# An antibody Fv against archaeal elongation factor 1-beta

The binder covers a surface of archaeal elongation factor 1-beta made of an acidic loop, the helix that follows it, and a nearby strand bearing tyrosine and arginine side chains.

Target sequence: MATAGIQFKIMPEGIDTDLETLKSEIKTKIESFESGVFNEAKEEPIAFGLKALIVTIALSEDEESDAVEKALSEIEGVSSVELIDYRRVVG

Starting antibody Fv: VH: QVQLVQSGAEVKKPGASVKVSCKASGYTFINYYMHWVRQAPGQGLEWMGRIDPEDGETKYAPRLQDRVTMTRDTSTSTVYMELSSLRSEDTAVYYCARSENRYTINYWGQGTTVTVSS VL: DVVMTQSPLSLPVTLGQPASISCKSSQSLLDDKGRSTLHWFQQRPGQSPRRLIYKVMYQTFGVPDRFSGSGSGTDFTLKISRVEAEDVGVYYCMQSSPDSSTFGQGTRLEIK

Predicted structure:
């Protein structure tokens, strides 16, 4: 069973969004998937105090990145979610 | 943004071969499967097979396995589908379509019309 | 070979009313983990197909909530809770296995 490494770019709703709380909610959401593994969330400055979160996860081939993207987009404080990298990683 | 751009329409005589291309952009080509699906005029969809661009491994529909060949060129991010010994019933629109895994097709090319007529 | 049979093949529906499309497979689609590898696609007139539902009931991101799927094993259903004008098109179920995939023959949805 193959594993995929995935990166999402997550935009918070505004500059006053609590990023530490958001990272924690993202981690919990990823780990709710049977094969979901949260690796890291890094802050990336965008403009004027706004930062994106670059989230790196692993997921088995049996689960779709589409399902994770949809779940992340439903987190309070998230404006948008974009899949920016997908790699098959041979075990 | 993901794009799958296919080669242009083809007109062929029975007994000839056709080779249709599908150029991928907006993602890492070797990390996704590519399928070919065709649709005869006024009819439904028929899965022809898939290729894994990473190693070139293929699976073909049993009805077509003697006549279809799928290949890829990783340097141009392009997959190819070749169908030989063409018959009039091979007249169809041919689509390439991408999936993350062997099962769940999600993105489709614009289609390529192949007409086989005597 | 797994044969997928859709019914009805032609489905006229009044705007705002529900629609239901059946798909039956000639053999069980359950994998060794009890999951069914059955998907639904929509093809609007003159367009390429697009995926609506995958693995029986999971809605593709961006697809309206009025589309839902259900079923298991050999019997599957696509439902549209309130048909809109943009839903006109042909709907296909597809089974997928490690060795091959097969589509149903399609259901043409029209507005009366």
């Amino acid at each position: 069973m193959a594993t995929a490494g995935i990166q999402f770019k997550i935009m918070p709703e505004g500059i006053d969004t609590d990023l530490e709380t958001l990272k924690s909610e993202i981690k919990t959401k990823i780990e709710s998937f049977e094969s979901g593994v949260f690796n890291e969330a890094k802050e990336e400055p965008i403009a004027f105090g706004l930062k994106a979160l670059i989230v790196t996860i692993a997921l088995s081939e049996d689960e779709e990145s589409d399902a994770v993207e949809k779940a992340l987009s439903e987190i309070e404080g998230v404006s948008s979610v974009e899949l920016i990298d997908y790699r098959r990683v041979v075990g | 943004q993901v794009q799958l751009v296919q080669s242009g329409a083809e007109v062929k005589k029975p007994g000839a071969s056709v080779k249709v291309s599908c150029k991928a952009s907006g993602y890492t080509f070797i990390n996704y499967y590519m399928h070919w699906v065709r649709q005869a005029p006024g009819q439904g969809l028929e899965w022809m097979g898939r290729i894994d661009p990473e190693d070139g491994e293929t699976k073909y529909a049993p009805r077509l396995q003697d006549r279809v060949t799928m290949t890829r060129d990783t340097s141009t991010s392009t997959v190819y589908m070749e169908l030989s010994s063409l018959r009039s019933e091979d007249t169809a629109v041919y689509y390439c379509a991408r999936s993350e895994n062997r099962y769940t097709i999600n993105y489709w090319g614009q289609g390529t019309t192949v007409t086989v007529s005597s | 070979d797994v044969v997928m049979t859709q019914s009805p093949l032609s489905l006229p529906v009044t705007l705002g009313q529900p629609a239901s499309i059946s798909c039956k497979s000639s053999q069980s689609l359950l994998d060794d983990k009890g999951r069914s590898t059955l998907h639904w696609f929509q093809q609007r007139p003159g367009q390429s197909p697009r995926r609506l539902i995958y693995k029986v009931m999971y809605q593709t991101f961006g697809v309206p909530d009025r589309f839902s799927g259900s079923g298991s094993g050999t019997d599957f259903t696509l439902k549209i809770s309130r048909v809109e004008a943009e839903d006109v098109g042909v709907y296909y179920c597809m089974q997928s296995s490690p060795d091959s995939s097969t589509f149903g023959q399609g259901t043409r949805l029209e507005i009366k």

Nothing here rests on binding measurements; every structure and outcome is a computed prediction. Residues are numbered sequentially along each chain, not by an antibody scheme. Each design is made from and compared with the baseline, meaning the best design so far, initially the starting Fv.

## The heavy-chain loops at the target's strand and helix

Is the Fv a worse binder after heavy-chain N31S, in CDR-H1?

Prediction: No, it is expected to bind far better, and this design becomes the baseline. Like the asparagine, heavy-chain Ser31 rests against target Tyr86 and Arg87 and hydrogen-bonds through its own backbone to target Arg88. Its bond to the target backbone, however, moves from Tyr86 to Arg88. Heavy-chain Thr28 gains contact with target Arg87, while heavy-chain Tyr33 loses its hydrogen bond to target Arg88. The smaller side chain may let the loop settle more comfortably against the strand.

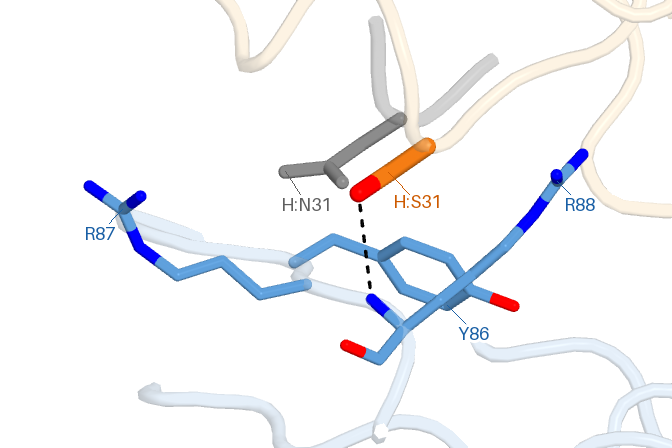
Heavy-chain N31S, with the old side chain gray, the new one orange, and target Tyr86, Arg87 and Arg88 blue. Here and below, any dashes link polar atoms that lie close in one sampled model; only those that persist from model to model count as bonds in the text.

Is heavy-chain E100L, in CDR-H3, worth pursuing for binding?

Prediction: No, modelled binding is far worse. In the baseline, heavy-chain Glu100 hydrogen-bonds to both the side chain and backbone of target Ser65, at the start of the helix, and lies against target Tyr86. Leucine removes a negative charge close to target Glu64, but its side chain cannot form those bonds. That loss is a plausible cause, although the design yields no reliable bound structure to inspect.

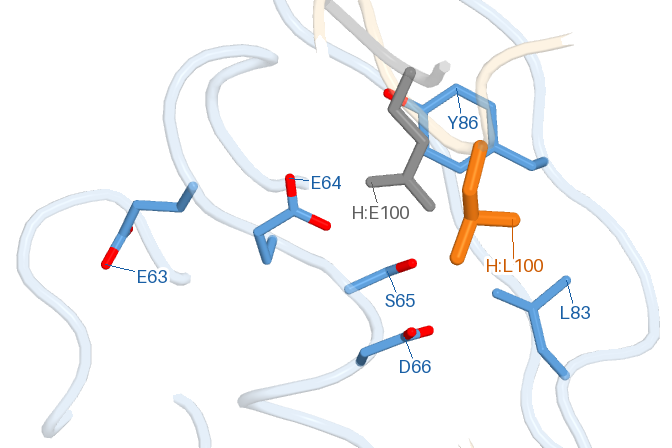
Heavy-chain E100L beside target Glu64, Ser65, Asp66 and Tyr86.

What do heavy-chain E100P and light-chain R35K together do to target engagement?

Prediction: Engagement is probably far weaker. Proline cannot reproduce the glutamate's bonds to target Ser65, and it restricts the loop backbone. Light-chain Arg35, in CDR-L1, only grazes target Asp62 in this baseline. The edited Fv cannot be placed on the target with confidence, and the effects of the two edits cannot be separated.

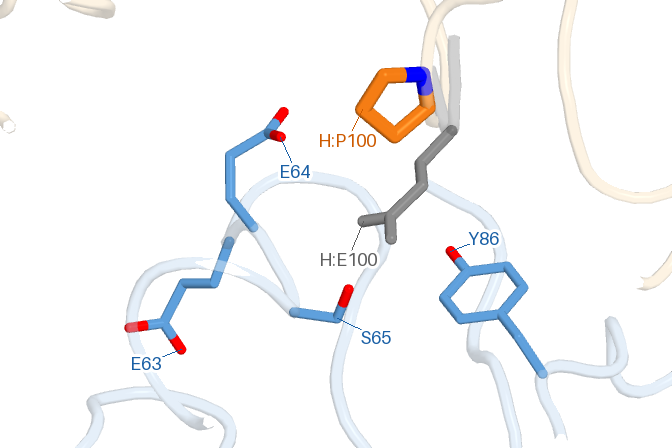
Heavy-chain E100P, laid onto the earlier design's pose, near target Glu64, Ser65 and Tyr86.

Does heavy-chain S31D weaken or strengthen the grip on the target?

Prediction: It weakens the computed grip, so serine stays. Heavy-chain Asp31 keeps the hydrogen bonds with target Arg88, but leans on target Arg87 and Arg88 instead of Tyr86 and Arg87. Heavy-chain Thr28 loses contact with target Arg87, and heavy-chain Arg102 loses its salt bridge to target Glu61. The aspartate forms no salt bridge despite the neighbouring arginines. Since asparagine also trails serine, small size seems to matter more here than charge.

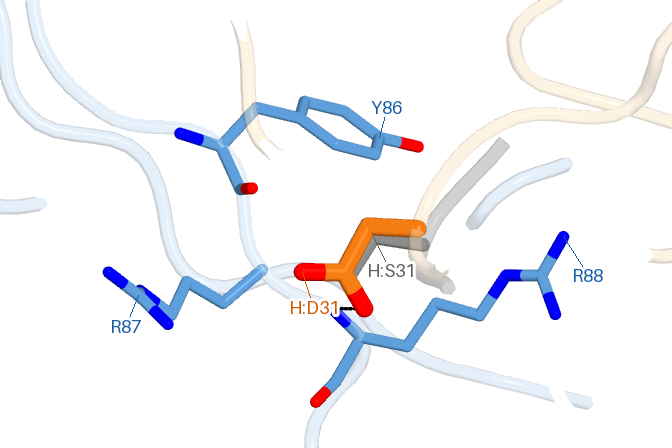
Heavy-chain S31D against target Tyr86, Arg87 and Arg88.

Does combining heavy-chain S31D and E100S make a worse binder than the baseline?

Prediction: Yes, it is predicted to bind far worse, with no dependable model of the complex. S31D is already unfavorable alone, and the larger drop suggests that E100S adds a cost. Serine can hydrogen-bond, but may be too short to reach target Ser65 as glutamate does.

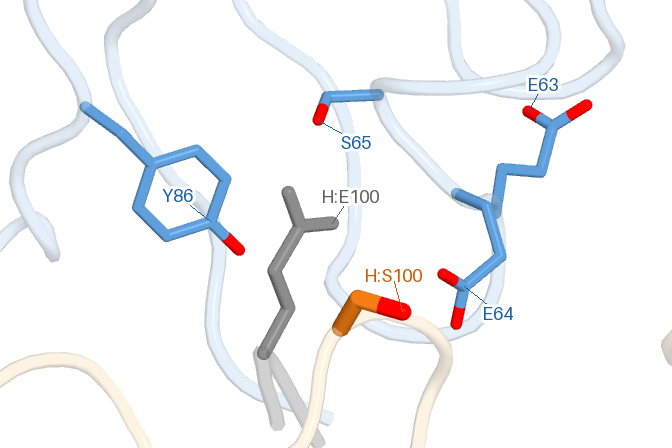
Heavy-chain E100S, overlaid on the earlier design's pose, with target Glu64, Ser65 and Tyr86.

## The light chain beside the acidic loop

Is the design with light-chain T37Y and M57S worth pursuing?

Prediction: Yes, computed binding is better, and both edits enter the baseline. In CDR-L1, light-chain Thr37 has no stable target contact, whereas the larger tyrosine just reaches target Asp62. In CDR-L2, neither methionine nor serine at position 57 holds a contact. Light-chain Tyr54 also gains packing and a hydrogen bond with target Asp66. The benefit may therefore be indirect, and neither edit can be credited alone.

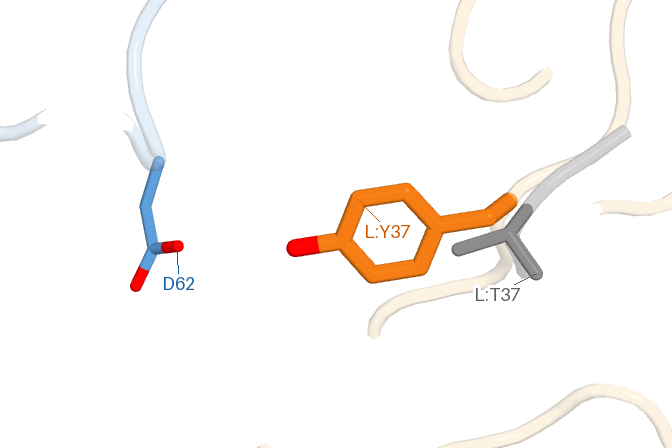
Light-chain T37Y near target Asp62.

How does light-chain R35K by itself affect target engagement?

Prediction: Engagement probably stays about the same, and the baseline keeps arginine. Light-chain Arg35 now forms a salt bridge with target Asp62, while lysine only brushes target Glu34 and Asp62. Heavy-chain Glu100 also loses packing against target Ser65. Either this salt bridge contributes little, or a nearby positive charge may be enough.

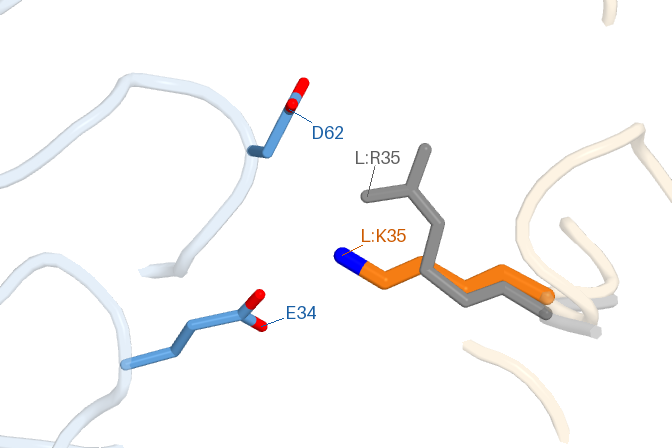
Light-chain R35K with target Glu34 and Asp62.

## Both chains across the strand and helix

Would heavy-chain Y33D, in CDR-H1, loosen or tighten the hold on the target?

Prediction: It loosens the modelled hold greatly. Heavy-chain Tyr33 lies against target Arg88 in the baseline. Aspartate might seem a natural partner for arginine, but it removes the aromatic surface and adds an acid where heavy-chain Asp52 and Glu54 already pair with that residue. Either could be costly, though the bound arrangement is too uncertain to tell.

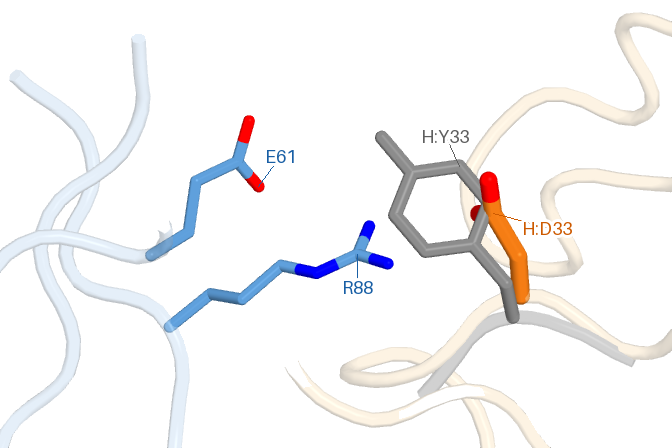
Heavy-chain Y33D, laid onto the earlier design's pose, with target Glu61 and Arg88.

Is binding worse than the baseline's after heavy-chain E100P and light-chain F61S?

Prediction: Yes, it is expected to be far worse, and no trustworthy complex emerges. Proline again removes the side chain that bonds to target Ser65. Light-chain Phe61, in CDR-L2, covers target Glu69, Lys70 and Ser73 along the helix, and its backbone bonds to target Asp66. Serine could keep that bond but offers much less surface. How much each edit costs is unresolved.

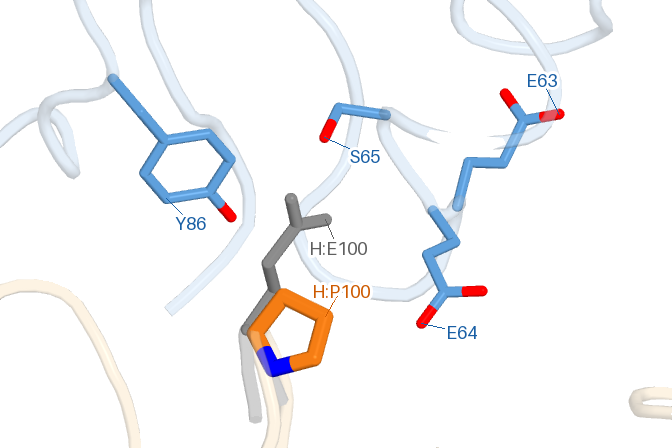
Heavy-chain E100P near target Glu63, Glu64, Ser65 and Tyr86.

Are light-chain Q59N and T60Y, both in CDR-L2, worth taking forward?

Prediction: No, predicted binding is far worse. Light-chain Gln59 lightly touches target Asp66 and Lys70, and the shorter asparagine has no lasting contact. Light-chain Tyr60 presses against target Asp66, which threonine only skims.

The heavy chain's contacts change too. Its Thr28 and Ser31 lose packing with target Arg87, and Ser31's bond to the target backbone moves from Arg88 to Tyr86. Its Ile30 backbone and Tyr33 gain hydrogen bonds to target Arg88 and Glu61, respectively. The pair of edits may shift how the whole Fv sits.

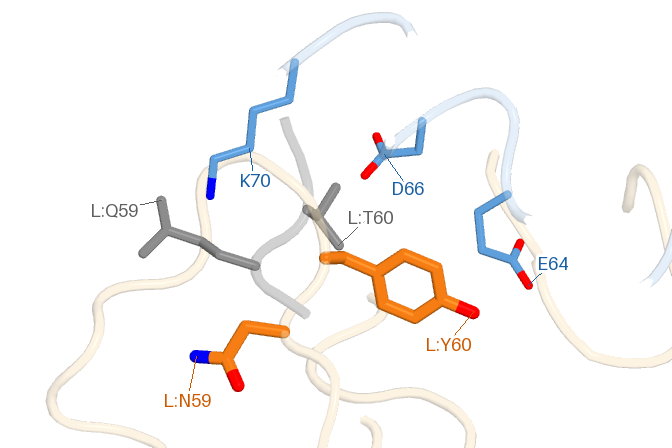
Light-chain Q59N and T60Y beside target Glu64, Asp66 and Lys70.

What is the consequence of heavy-chain E100R for target engagement?

Prediction: Engagement is probably much weaker. Arginine removes the like-charge pairing with target Glu64, forms a salt bridge with target Asp66 and bonds through its backbone to target Tyr86. It keeps the packing and the bond to the side chain of target Ser65, but loses the bond to that residue's backbone.

CDR-H1 gains hydrogen bonds, while heavy-chain Thr104 loses packing with target Glu64 and light-chain Phe61 loses its bond to target Asp66. Glutamate may be favored because it can accept a backbone hydrogen bond at the start of the helix, with a reach and chemistry that none of the replacements shares.

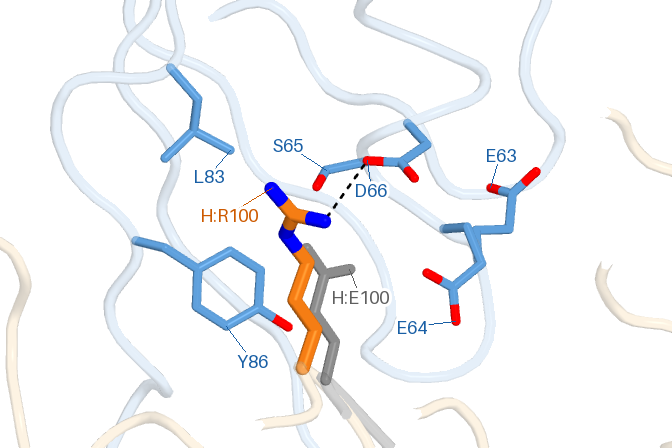
Heavy-chain E100R among target Glu64, Ser65, Asp66 and Tyr86.

Does the light-chain framework edit Y54L weaken or strengthen the grip?

Prediction: It weakens the computed grip by a wide margin. Light-chain Tyr54 sits against target Glu64 and Asp66 and hydrogen-bonds to Asp66 and the backbone of target Ala67. Leucine, lacking the ring and hydroxyl, retains only the Glu64 contact, and light-chain Phe61 loses touch with target Ser73. New hydrogen bonds from CDR-H1 to the strand apparently do not compensate.

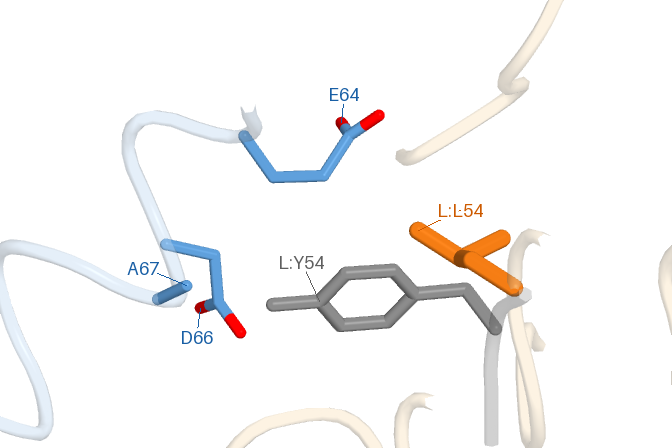
Light-chain Y54L with target Glu64, Asp66 and Ala67.

## CDR-H3 and CDR-H1 around the helix and strand

Does heavy-chain N106D, in CDR-H3, leave the Fv a worse binder than the baseline?

Prediction: No, it is modelled to bind better and becomes the baseline. Heavy-chain Asn106 has marginal contact with target Asp66, and aspartate has no steady target contact at all. Elsewhere, light-chain Lys55 gains packing and a salt bridge with target Glu64. Heavy-chain Glu100 no longer sits close to that acid, though it loses packing with target Ser65. The gain seems indirect, perhaps from a better arrangement of charges.

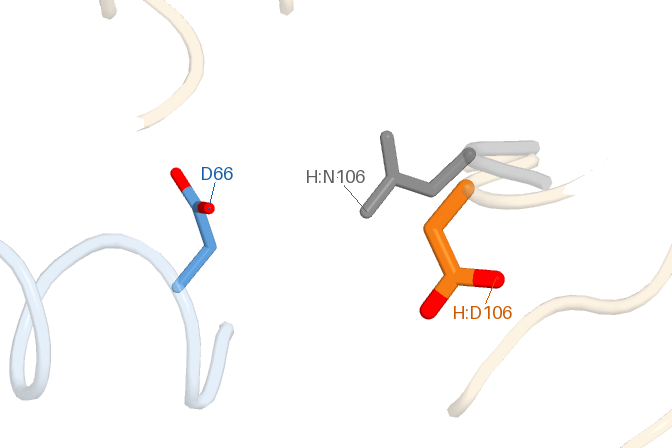
Heavy-chain N106D near target Asp66.

Is the design with heavy-chain S31N and E100P worth pursuing?

Prediction: No, it is expected to bind far worse, and its placement on the target is unreliable. It restores the less favored asparagine beside the strand and removes the glutamate that bonds to target Ser65. Both edits plausibly contribute, but this design does not isolate either.

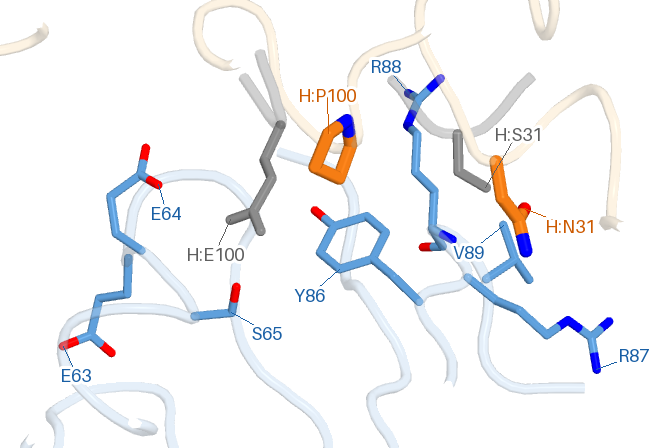
Heavy-chain S31N and E100P with target Glu64, Ser65, Tyr86, Arg87 and Arg88.

What happens to target engagement with heavy-chain Y32F, in CDR-H1?

Prediction: There is probably little change, and the baseline keeps tyrosine. Both side chains rest against target Tyr86, suggesting that the ring makes the contact and the hydroxyl adds little.

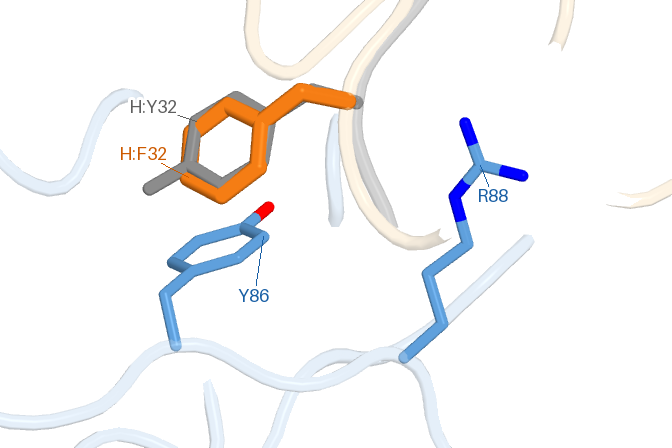
Heavy-chain Y32F beside target Tyr86 and Arg88.

## The interface as a whole

The best design of the series carries heavy-chain N31S and N106D with light-chain T37Y and M57S. It is predicted to bind far better than the starting Fv, and its interface is modelled with confidence.

Final sequence: VH: QVQLVQSGAEVKKPGASVKVSCKASGYTFISYYMHWVRQAPGQGLEWMGRIDPEDGETKYAPRLQDRVTMTRDTSTSTVYMELSSLRSEDTAVYYCARSENRYTIDYWGQGTTVTVSS VL: DVVMTQSPLSLPVTLGQPASISCKSSQSLLDDKGRSYLHWFQQRPGQSPRRLIYKVSYQTFGVPDRFSGSGSGTDFTLKISRVEAEDVGVYYCMQSSPDSSTFGQGTRLEIK

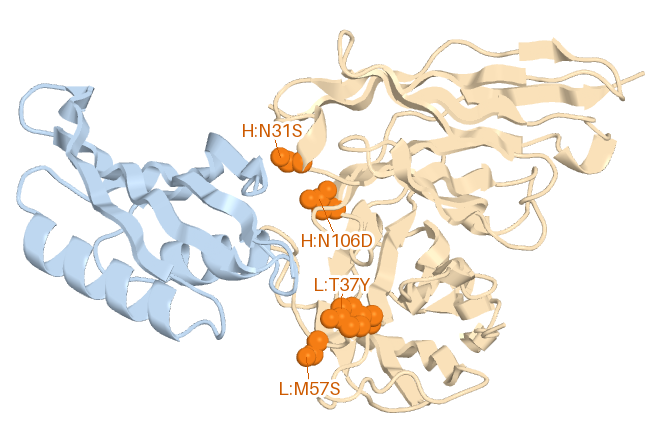
The final complex, with the target pale blue, the binder pale orange, and side chains that differ from the start as orange spheres.

Along the target's strand, the predictions favor a small serine at heavy-chain position 31, over asparagine or aspartate. Either tyrosine or phenylalanine serves at heavy-chain position 32, and tyrosine is strongly preferred to aspartate at 33. Heavy-chain Asp52 and Glu54, never varied, pair with target Arg88.

At the helix, they favor heavy-chain Glu100 for its hydrogen bonds to target Ser65, and light-chain Tyr54 for both packing and hydrogen bonding. Light-chain Phe61 supplies aromatic cover, though it is never edited alone. Around the acidic loop, heavy-chain Arg102 and light-chain Lys55 provide positive charge, heavy-chain Asn101 and Thr104 provide hydrogen bonds, and light-chain position 35 accepts arginine or lysine. Heavy-chain Asp106 and the light-chain Tyr37 and Ser57 pair are favored despite little direct contact.

The predictions argue against replacing heavy-chain Glu100, putting leucine in place of light-chain Tyr54, or combining light-chain Q59N with T60Y. They also discourage choosing a residue for opposite charge alone when it displaces existing packing or hydrogen bonds.